# Nanobody mutations at the surface of a bacterial deaminase

The nanobody described here covers a patch of a bacterial deaminase where several helical segments and nearby loops come together. Leucines, prolines and alanines make up much of this surface, alongside a histidine and a few aspartates.

Target sequence: MRDLVYYVATSLDGFVAGPRGEVDDFALDPRLLAELFERYPETCPAHLRGPLGVTGDARRFDTVVMGARTHQPALDAGLTSAYPHLDQHVVTHRELPDDPSVTRVEGDVVAHVTALRSAPGRDIWLCGGGDLAGQLVDLVDELQLKVNPVLLGEGVPLARLGYAGRAWRLADVERLPGDVVLLTYRRRDEGTS

Starting nanobody: DVQLVESGGGLVQPGGSLRLSCAASGFTSGLKDMGWFRQAPGKEREFIGAIFIRLDAIYYAISERGRFTISRDNSKNTLYLQMNSLRPEDTAVYYCAATSRWTFFFFAENLFDYWGQGTLVTVSS

Predicted starting complex, target first:
């Protein structure tokens, strides 16, 4: 089975963006980006690989799942997608431009991602946002949280959920440049405690 | 408030070169990106390339790769566009643009807050 990995930047207080989608306060440090794109070169948007000097082969993911708002900045810039080197699954009711690397997902997203997890392939990057992460939370095998040194006070939550405790197991902690911490949590299995 | 002033345009023969300058003044410490656009007569404005100021990284539109070079001086207040091997189809008004917003690494025209008045480049024999 392929892992579904929610790999995302967050504020100290658990928001992935400001209330209108603002990300201006998140760290932008060349040393940070170099380490992030060395870890997962496949998570660098294709048009930026040259300018940022990203040359490595994909290390973990061959598939990305994202919501409409996460996909939209590429469309606004006149591209058909950001990650044509990945199998891109965009959850939206809107029509999308033709792009052979993009599958539009309209309908039961839980069923769609369940099928992806069961198919052959490498791991699946859940890119965001908080509404989609909330819908898929019970399918997520691993959280990788790039915790930025900022409090936002409000915004788009990491995962939009109703109140219910969901416990995770800490698997790793790594200090990154720019006062960012990478936290890795894995889902607890019922057969372990 | 930021003001941008382009200079260095003019008439040049095909195969020639020009260097455009964009001087930024005012409150420039908050700028995140600067770039070059152009608009040929009767056409929509076209992205040429931009610099991510904090990253000192430069991105070029695919169509302009190899002939045009963007650079920024040590004072970080002037952006340059070196244009080589110019062709008649490069005739356009060239605009400098800047923004204080995150562009999400995408250079859509509507994400740039500040624009110069433009400098005309004419490539003709």
């Amino acid at each position: 089975m392929r892992d579904l990995v929610y790999y995302v930047a967050t504020s100290l207080d658990g928001f992935v963006a400001g209330p209108r989608g603002e990300v201006d306060d998140f760290a932008l440090d060349p040393r940070l980006l170099a380490e992030l794109f060395e870890r997962y070169p496949e998570t660098c948007p294709a048009h930026l690989r040259g300018p940022l000097g990203v040359t490595g082969d994909a290390r973990r993911f061959d598939t990305v799942v994202m919501g409409a708002r996460t996909h939209q900045p590429a469309l606004d810039a006149g591209l058909t997608s950001a990650y044509p080197h990945l199998d891109q699954h965009v959850v939206t009711h809107r029509e999308l431009p033709d792009d052979p690397s993009v599958t539009r997902v309209e309908g039961d997203v839980v069923a769609h991602v369940t099928a992806l997890r069961s198919a052959p392939g490498r791991d699946i990057w859940l890119c965001g946002g908080g509404d989609l992460a909330g819908q898929l939370v019970d399918l997520v095998d691993e959280l990788q949280l790039k915790v930025n040194p900022v409090l936002l006070g409000e915004g788009v939550p990491l995962a939009r959920l109703g109140y219910a405790g969901r416990a995770w197991r800490l698997a790793d902690v790594e200090r990154l440049p720019g006062d960012v911490v990478l936290l890795t949590y894995r889902r607890r299995d019922e057969g372990t405690s | 408030d930021v003001q941008l002033v382009e200079s260095g345009g003019g008439l040049v023969q095909p195969g020639g070169s020009l260097r455009l300058s964009c001087a930024a003044s005012g409150f420039t410490s908050g700028l995140k990106d600067m770039g070059w656009f152009r608009q040929a007569p009767g056409k929509e404005r076209e992205f040429i390339g931009a610099i991510f100021i904090r990253l000192d990284a430069i991105y070029y539109a695919i169509s302009e790769r190899g002939r045009f070079t963007i650079s920024r001086d040590n004072s970080k207040n002037t952006l340059y566009l070196q244009m080589n091997s110019l062709r008649p189809e490069d005739t356009a008004v060239y605009y400098c643009a800047a923004t204080s917003r995150w562009t999400f690494f995408f250079f859509a025209e509507n994400l740039f807050d500040y624009w110069g008045q433009g400098t005309l480049v004419t490539v003709s024999s």

The nanobody initially contacts the target through two of its binding loops, CDR2 and CDR3. Numbering runs sequentially along each chain and follows no antibody scheme. All structures and outcomes here come from computed predictions of the interface, not from measurements. Each step is compared with the parent sequence, meaning the best design up to that point.

## Step 1: Leu55 to Val

Leu55, in the binder's CDR2, rests against target Leu28, Pro30 and Leu33. Replacing it with valine is predicted to destabilize the complex, so leucine stays. The variant has no reliable modelled pose, but valine is one carbon shorter and probably cannot reach as far into this nonpolar cluster.

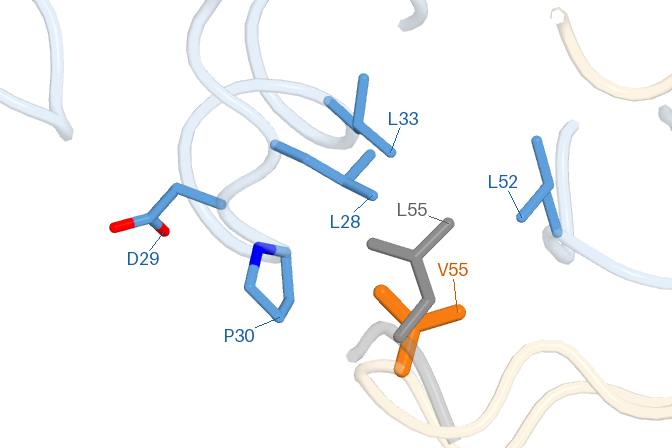
Leu55 to Val, with the old side chain in gray, the new one in orange, and target Leu28, Pro30, Leu33 and Leu52 in blue. Dashes in these pictures mark polar contacts in a single prediction; the text follows the consensus of the predictions, so the two can differ.

## Step 2: Phe104 to Tyr and Phe106 to Val

Both mutations lie in CDR3. Phe104 has no steady target contact, whereas Phe106 touches target His47, Pro73, Ala74, Ala77, Leu79 and Ala82. Together they are predicted to destabilize the complex greatly and are dropped. No dependable pose emerges. Loss of the well-surrounded ring at 106 is the likelier cause, although the pair cannot be separated.

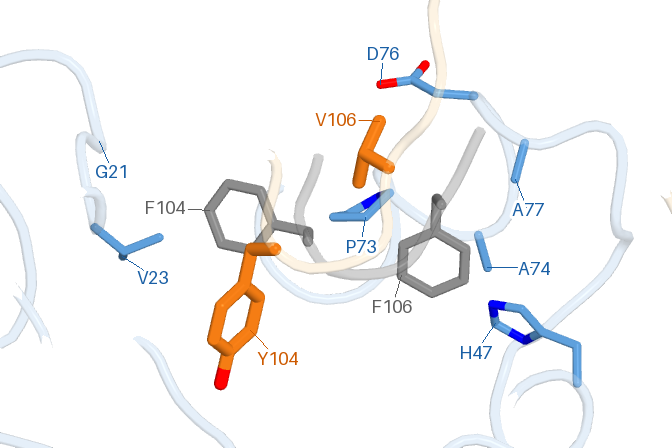
Phe106 to Val and Phe104 to Tyr, near target Val23, His47, Pro73 and Ala77.

## Step 3: Ala57 to Gln and Phe106 to Asn

Ala57 in CDR2 only grazes target Pro51 and Leu52, while Phe106 occupies the site between target His47 and Pro73. The prediction is a large destabilization, and the parent sequence stands. The variant cannot be placed with confidence. A small polar amide seems a poor substitute for the ring, though glutamine may also contribute.

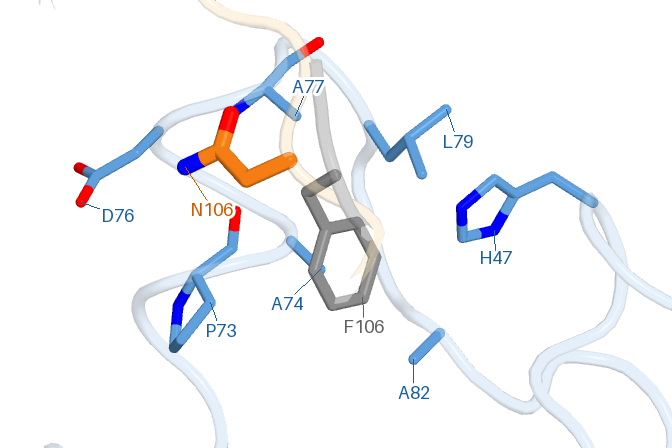
Phe106 to Asn, laid onto the parent's pose beside target His47, Pro73, Ala74 and Leu79.

## Step 4: Tyr59 to Lys

Tyr59 in CDR2 lies against target His47 and Pro51. Lysine here is predicted to destabilize the complex severely and is not kept. With no trustworthy pose, the reason must be inferred: a flat aromatic face suits histidine and proline rings, and a flexible, charged chain offers no such surface.

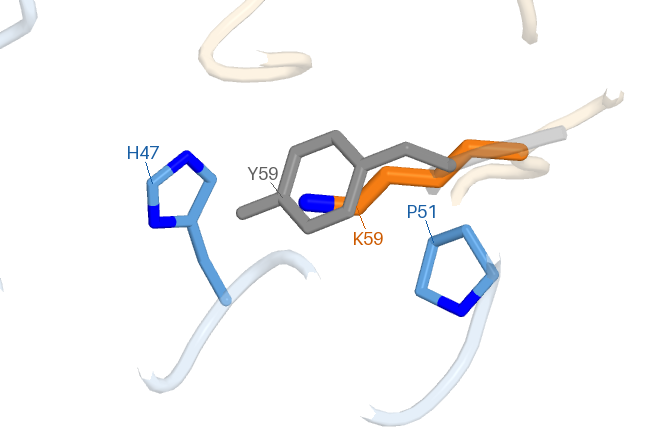
Tyr59 to Lys, with target His47 and Pro51.

## Step 5: Phe105 to Glu

Phe105 in CDR3 nestles among target Leu28, Leu33 and Leu48, and its backbone forms a hydrogen bond to His47. Glutamate brings a large predicted destabilization, so phenylalanine remains. The new contacts are uncertain, but burying a carboxylate among leucines would strip away its water without supplying a charged partner.

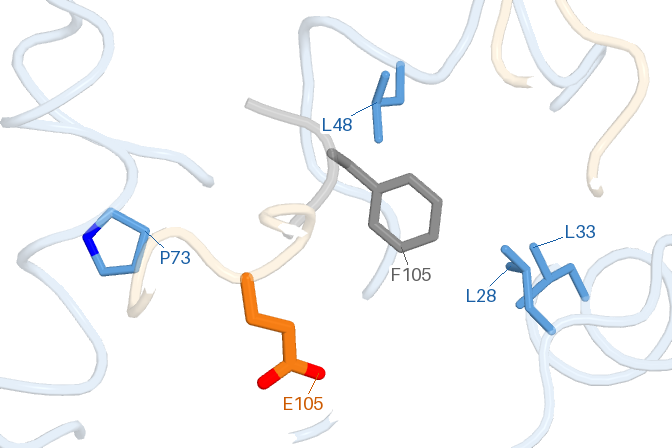
Phe105 to Glu, laid onto the parent's pose among target Leu28, Leu33, Leu48 and Pro73.

## Step 6: Phe52 to Met

Phe52 in CDR2 leans on target Leu48. Methionine is predicted to stabilize the complex and enters the parent sequence. Met52 only brushes target Leu48 and Pro51, so added contact does not explain the gain. Its flexibility may let neighbouring residues settle more comfortably.

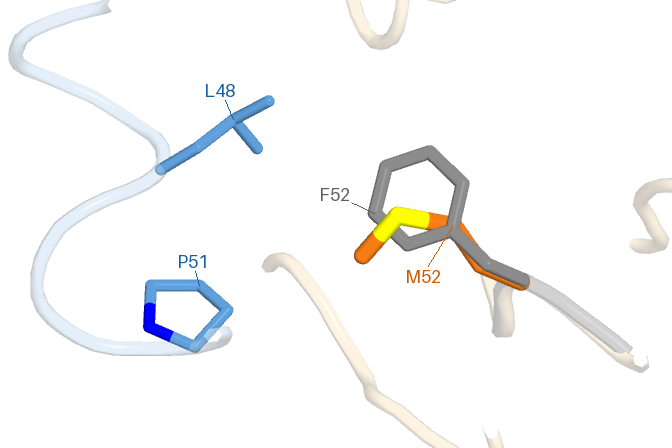
Phe52 to Met, next to target Leu48 and Pro51.

## Step 7: Arg54 to Val and Asp113 to Glu

Arg54 in CDR2 touches target Leu28 and donates a hydrogen bond to its backbone. Asp113 in CDR3 has no consistent partner on the target. The pair is predicted to stabilize the complex, and both are carried forward.

Val54 keeps the Leu28 contact without the hydrogen bond, and Glu113 remains uninvolved. Binder Lys32 in CDR1 now also reaches Leu28, while binder Phe106 loses target Ala77. A compact nonpolar residue may suit the surroundings of Leu28, but neither mutation can be credited alone.

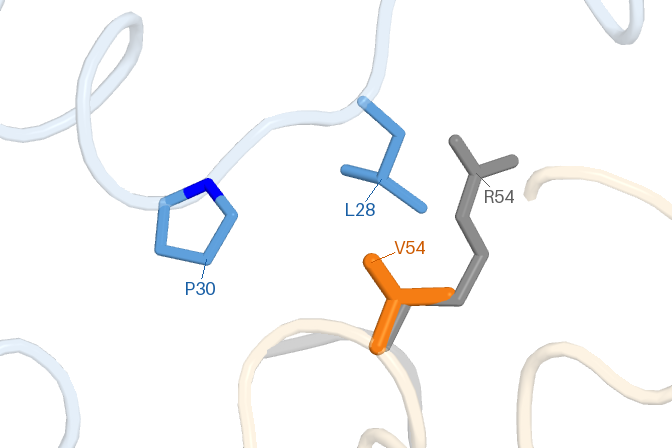
Arg54 to Val, with target Leu28 and Pro30.

## Step 8: Tyr59 to Arg and Phe106 to Ile

Binder Tyr59 now contacts target His47, Leu48 and Pro51, and binder Phe106 meets Pro45, His47, Pro73, Ala74, Leu79 and Ala82. Changing both is predicted to destabilize the complex sharply, leaving the parent sequence as it is. No convincing pose results. Two aromatic rings beside His47 disappear at once, and either loss could be responsible.

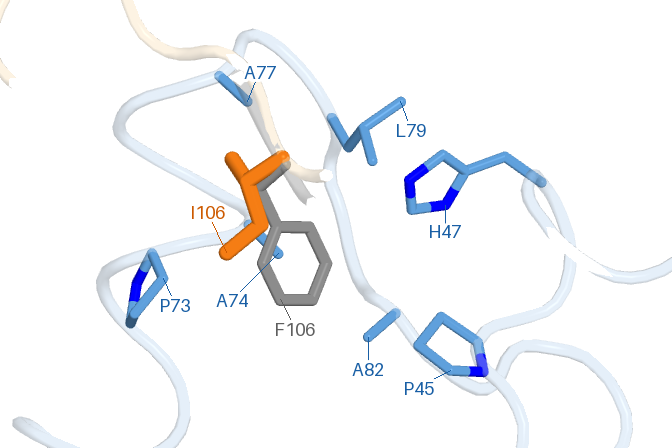
Phe106 to Ile, laid onto the parent's pose near target Pro45, His47, Pro73 and Leu79.

## Step 9: Ile58 to Leu

Ile58 in CDR2 makes only glancing contact with target Pro51. Its isomer leucine is predicted to destabilize the complex and is set aside. Leu58 touches Pro51 just as lightly, and binder Arg101 even gains a salt bridge to target Asp24, so the contacts do not account for the result. Isoleucine's branching near the backbone may help maintain the local shape.

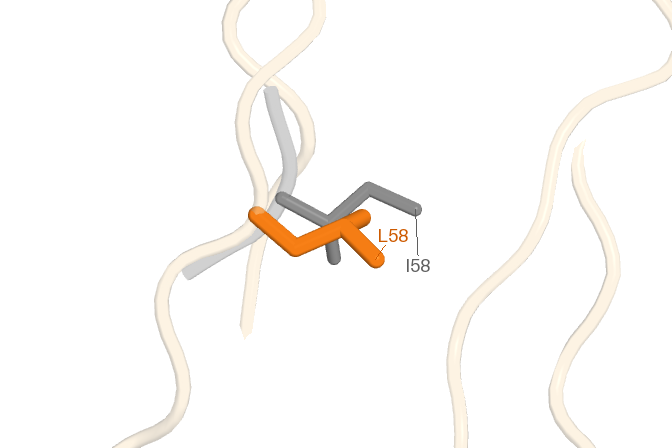
Ile58 to Leu, with no target residue close enough to be drawn.

## Step 10: Phe104 to Gly

In the current parent sequence, Phe104 of CDR3 touches target Val23. Removing its side chain is predicted to stabilize the complex, and glycine is adopted.

Gly104 has no steady target contact, but other contacts shift. Binder Leu55 gains target Leu52, and binder Phe105 trades target Leu28 for Pro45. Binder Trp102 loses its contact with target Phe26 and its backbone hydrogen bond to Asp24. Glycine's backbone freedom may allow CDR3 to reseat in a way that outweighs these losses.

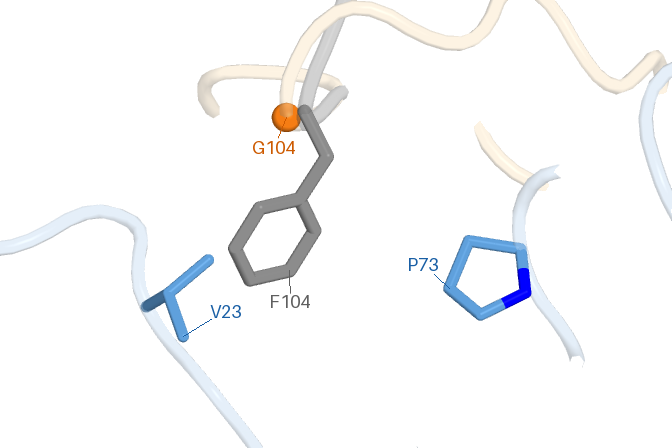
Phe104 to Gly, with target Val23 and Pro73.

## Step 11: Tyr59 to Arg

Binder Tyr59, still against target His47, Leu48 and Pro51, now becomes arginine with no accompanying mutation. The complex is predicted to be strongly destabilized, and tyrosine is retained. The pose is again unresolved. Like lysine, arginine probably cannot replace the ring's packing with a long cationic chain. This mutation could therefore explain step 8 by itself, leaving the effect of Ile106 unknown.

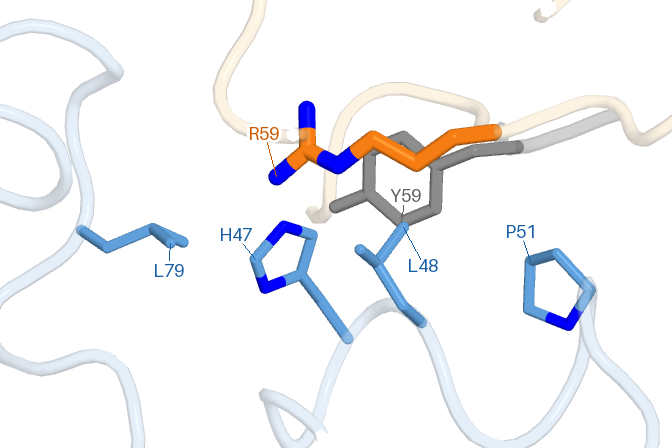
Tyr59 to Arg, near target His47, Leu48, Pro51 and Leu79.

## Step 12: Phe106 to Tyr

This mutation adds a hydroxyl to the binder ring that sits among target Pro45, His47, Pro73, Ala74, Leu79 and Ala82. Predicted stability is essentially unchanged, and the parent sequence keeps phenylalanine. Tyr106 holds most of the same contacts, exchanging Pro45 for Ala77, while binder Trp102 loses target Val23. This tolerance suggests that the site has room for a hydroxyl as long as the ring remains.

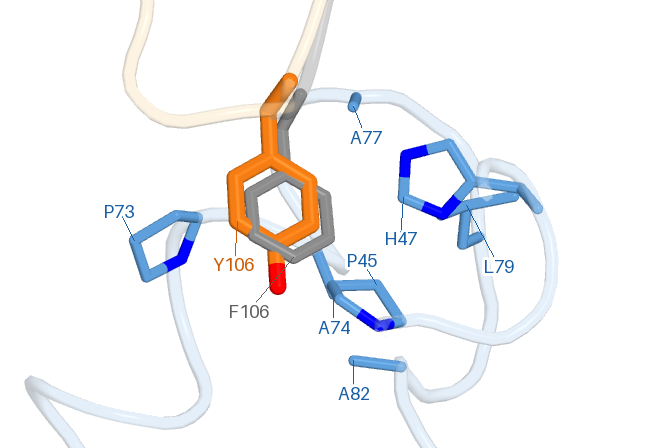
Phe106 to Tyr, among target Pro45, His47, Pro73, Ala77 and Leu79.

## Step 13: Phe105 to Trp

Binder Phe105 now fits against target Leu33, Phe37, Pro45 and Leu48. The larger tryptophan is predicted to destabilize the complex and is discarded. It keeps Leu33, Leu48 and the backbone hydrogen bond to His47, but touches Leu28 in place of Phe37 and Pro45. Binder Leu55 and Tyr59 lose target Leu28 and Leu48, respectively, which suggests that the extra bulk displaces neighbours.

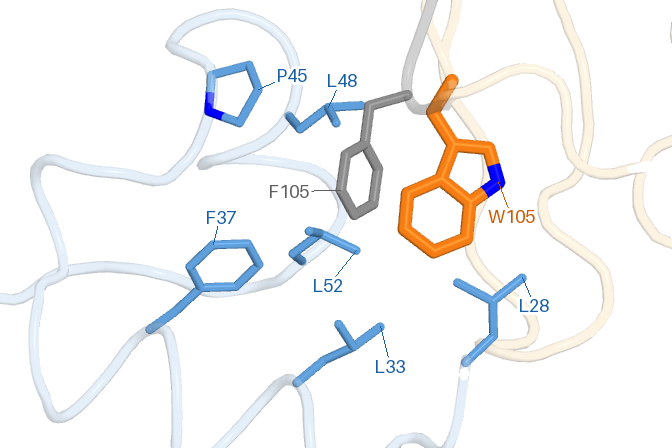
Phe105 to Trp, with target Leu28, Leu33, Phe37, Pro45 and Leu48.

## Step 14: Phe105 to Ile

Isoleucine replaces the same binder ring in its site at target Leu33, Phe37, Pro45 and Leu48. A large destabilization is predicted, so Phe105 stays. Ile105 preserves Pro45, Leu48 and the backbone hydrogen bond but no longer reaches Leu33 or Phe37. Taken with glutamate and tryptophan, this implies that size and shape matter here as well as nonpolar character.

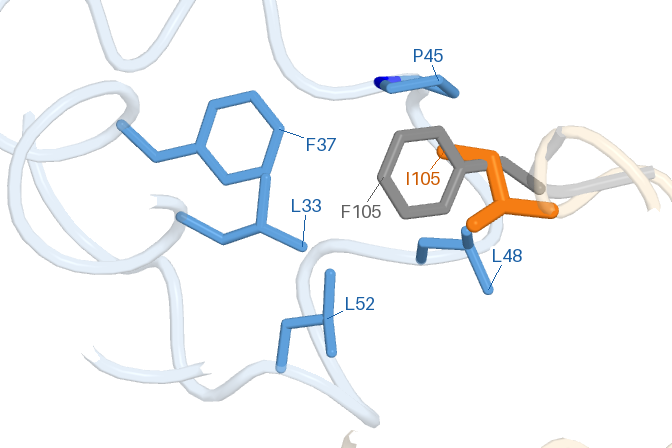
Phe105 to Ile, with target Leu33, Phe37, Pro45 and Leu48.

## Step 15: Leu55 to Gly and Phe106 to Glu

Binder Leu55 spans target Leu28, Pro30, Leu33 and Leu52, while binder Phe106 fills its site between His47 and Pro73. The double mutation is predicted to destabilize the complex greatly and is rejected. No reliable pose is available. Glycine presumably empties one nonpolar site while glutamate puts charge into another, and their separate costs are unknown.

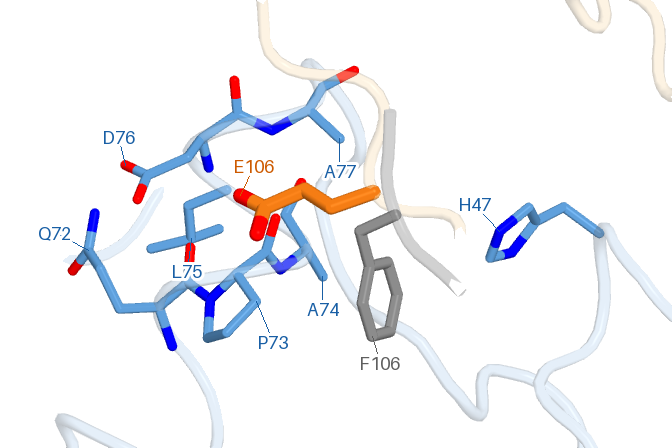
Phe106 to Glu, laid onto the parent's pose near target His47, Pro73, Ala74 and Asp76.

## The resulting design

The best design is the one from step 10, which carries Phe52 to Met, Arg54 to Val, Phe104 to Gly and Asp113 to Glu. Together these mutations are predicted to stabilize the complex greatly relative to the start, with moderate confidence in the modelled interface.

Final nanobody: DVQLVESGGGLVQPGGSLRLSCAASGFTSGLKDMGWFRQAPGKEREFIGAIMIVLDAIYYAISERGRFTISRDNSKNTLYLQMNSLRPEDTAVYYCAATSRWTGFFFAENLFEYWGQGTLVTVSS

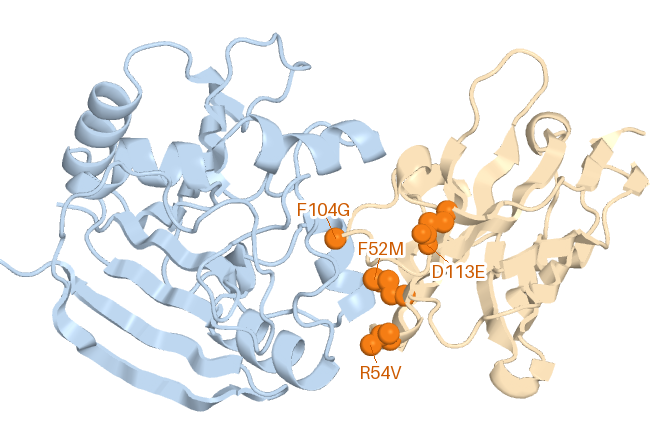
The whole final complex, with the target in pale blue, the binder in pale orange and the side chains that differ from the start as orange spheres.

## What this target wants from a binder

The predictions favor a closely fitted, largely nonpolar interface built on binder positions 55, 59, 105 and probably 106. They prefer leucine at 55 for its reach toward target Leu28 and Leu33, and tyrosine at 59 against target His47 and Pro51. Phenylalanine fits best at 105, among target Leu33, Phe37 and Leu48. At 106, phenylalanine and tyrosine do about equally well, while the evidence against other residues comes only from double mutations. Binder Trp102 and Ala108 add contacts but are untested.

Around this core, the predictions favor methionine at 52, isoleucine at 58, glycine at 104 and, less certainly, valine at 54. They argue against positive charge at 59, negative charge at 105, a shorter side chain at 55, and either a bulkier or a smaller nonpolar residue at 105.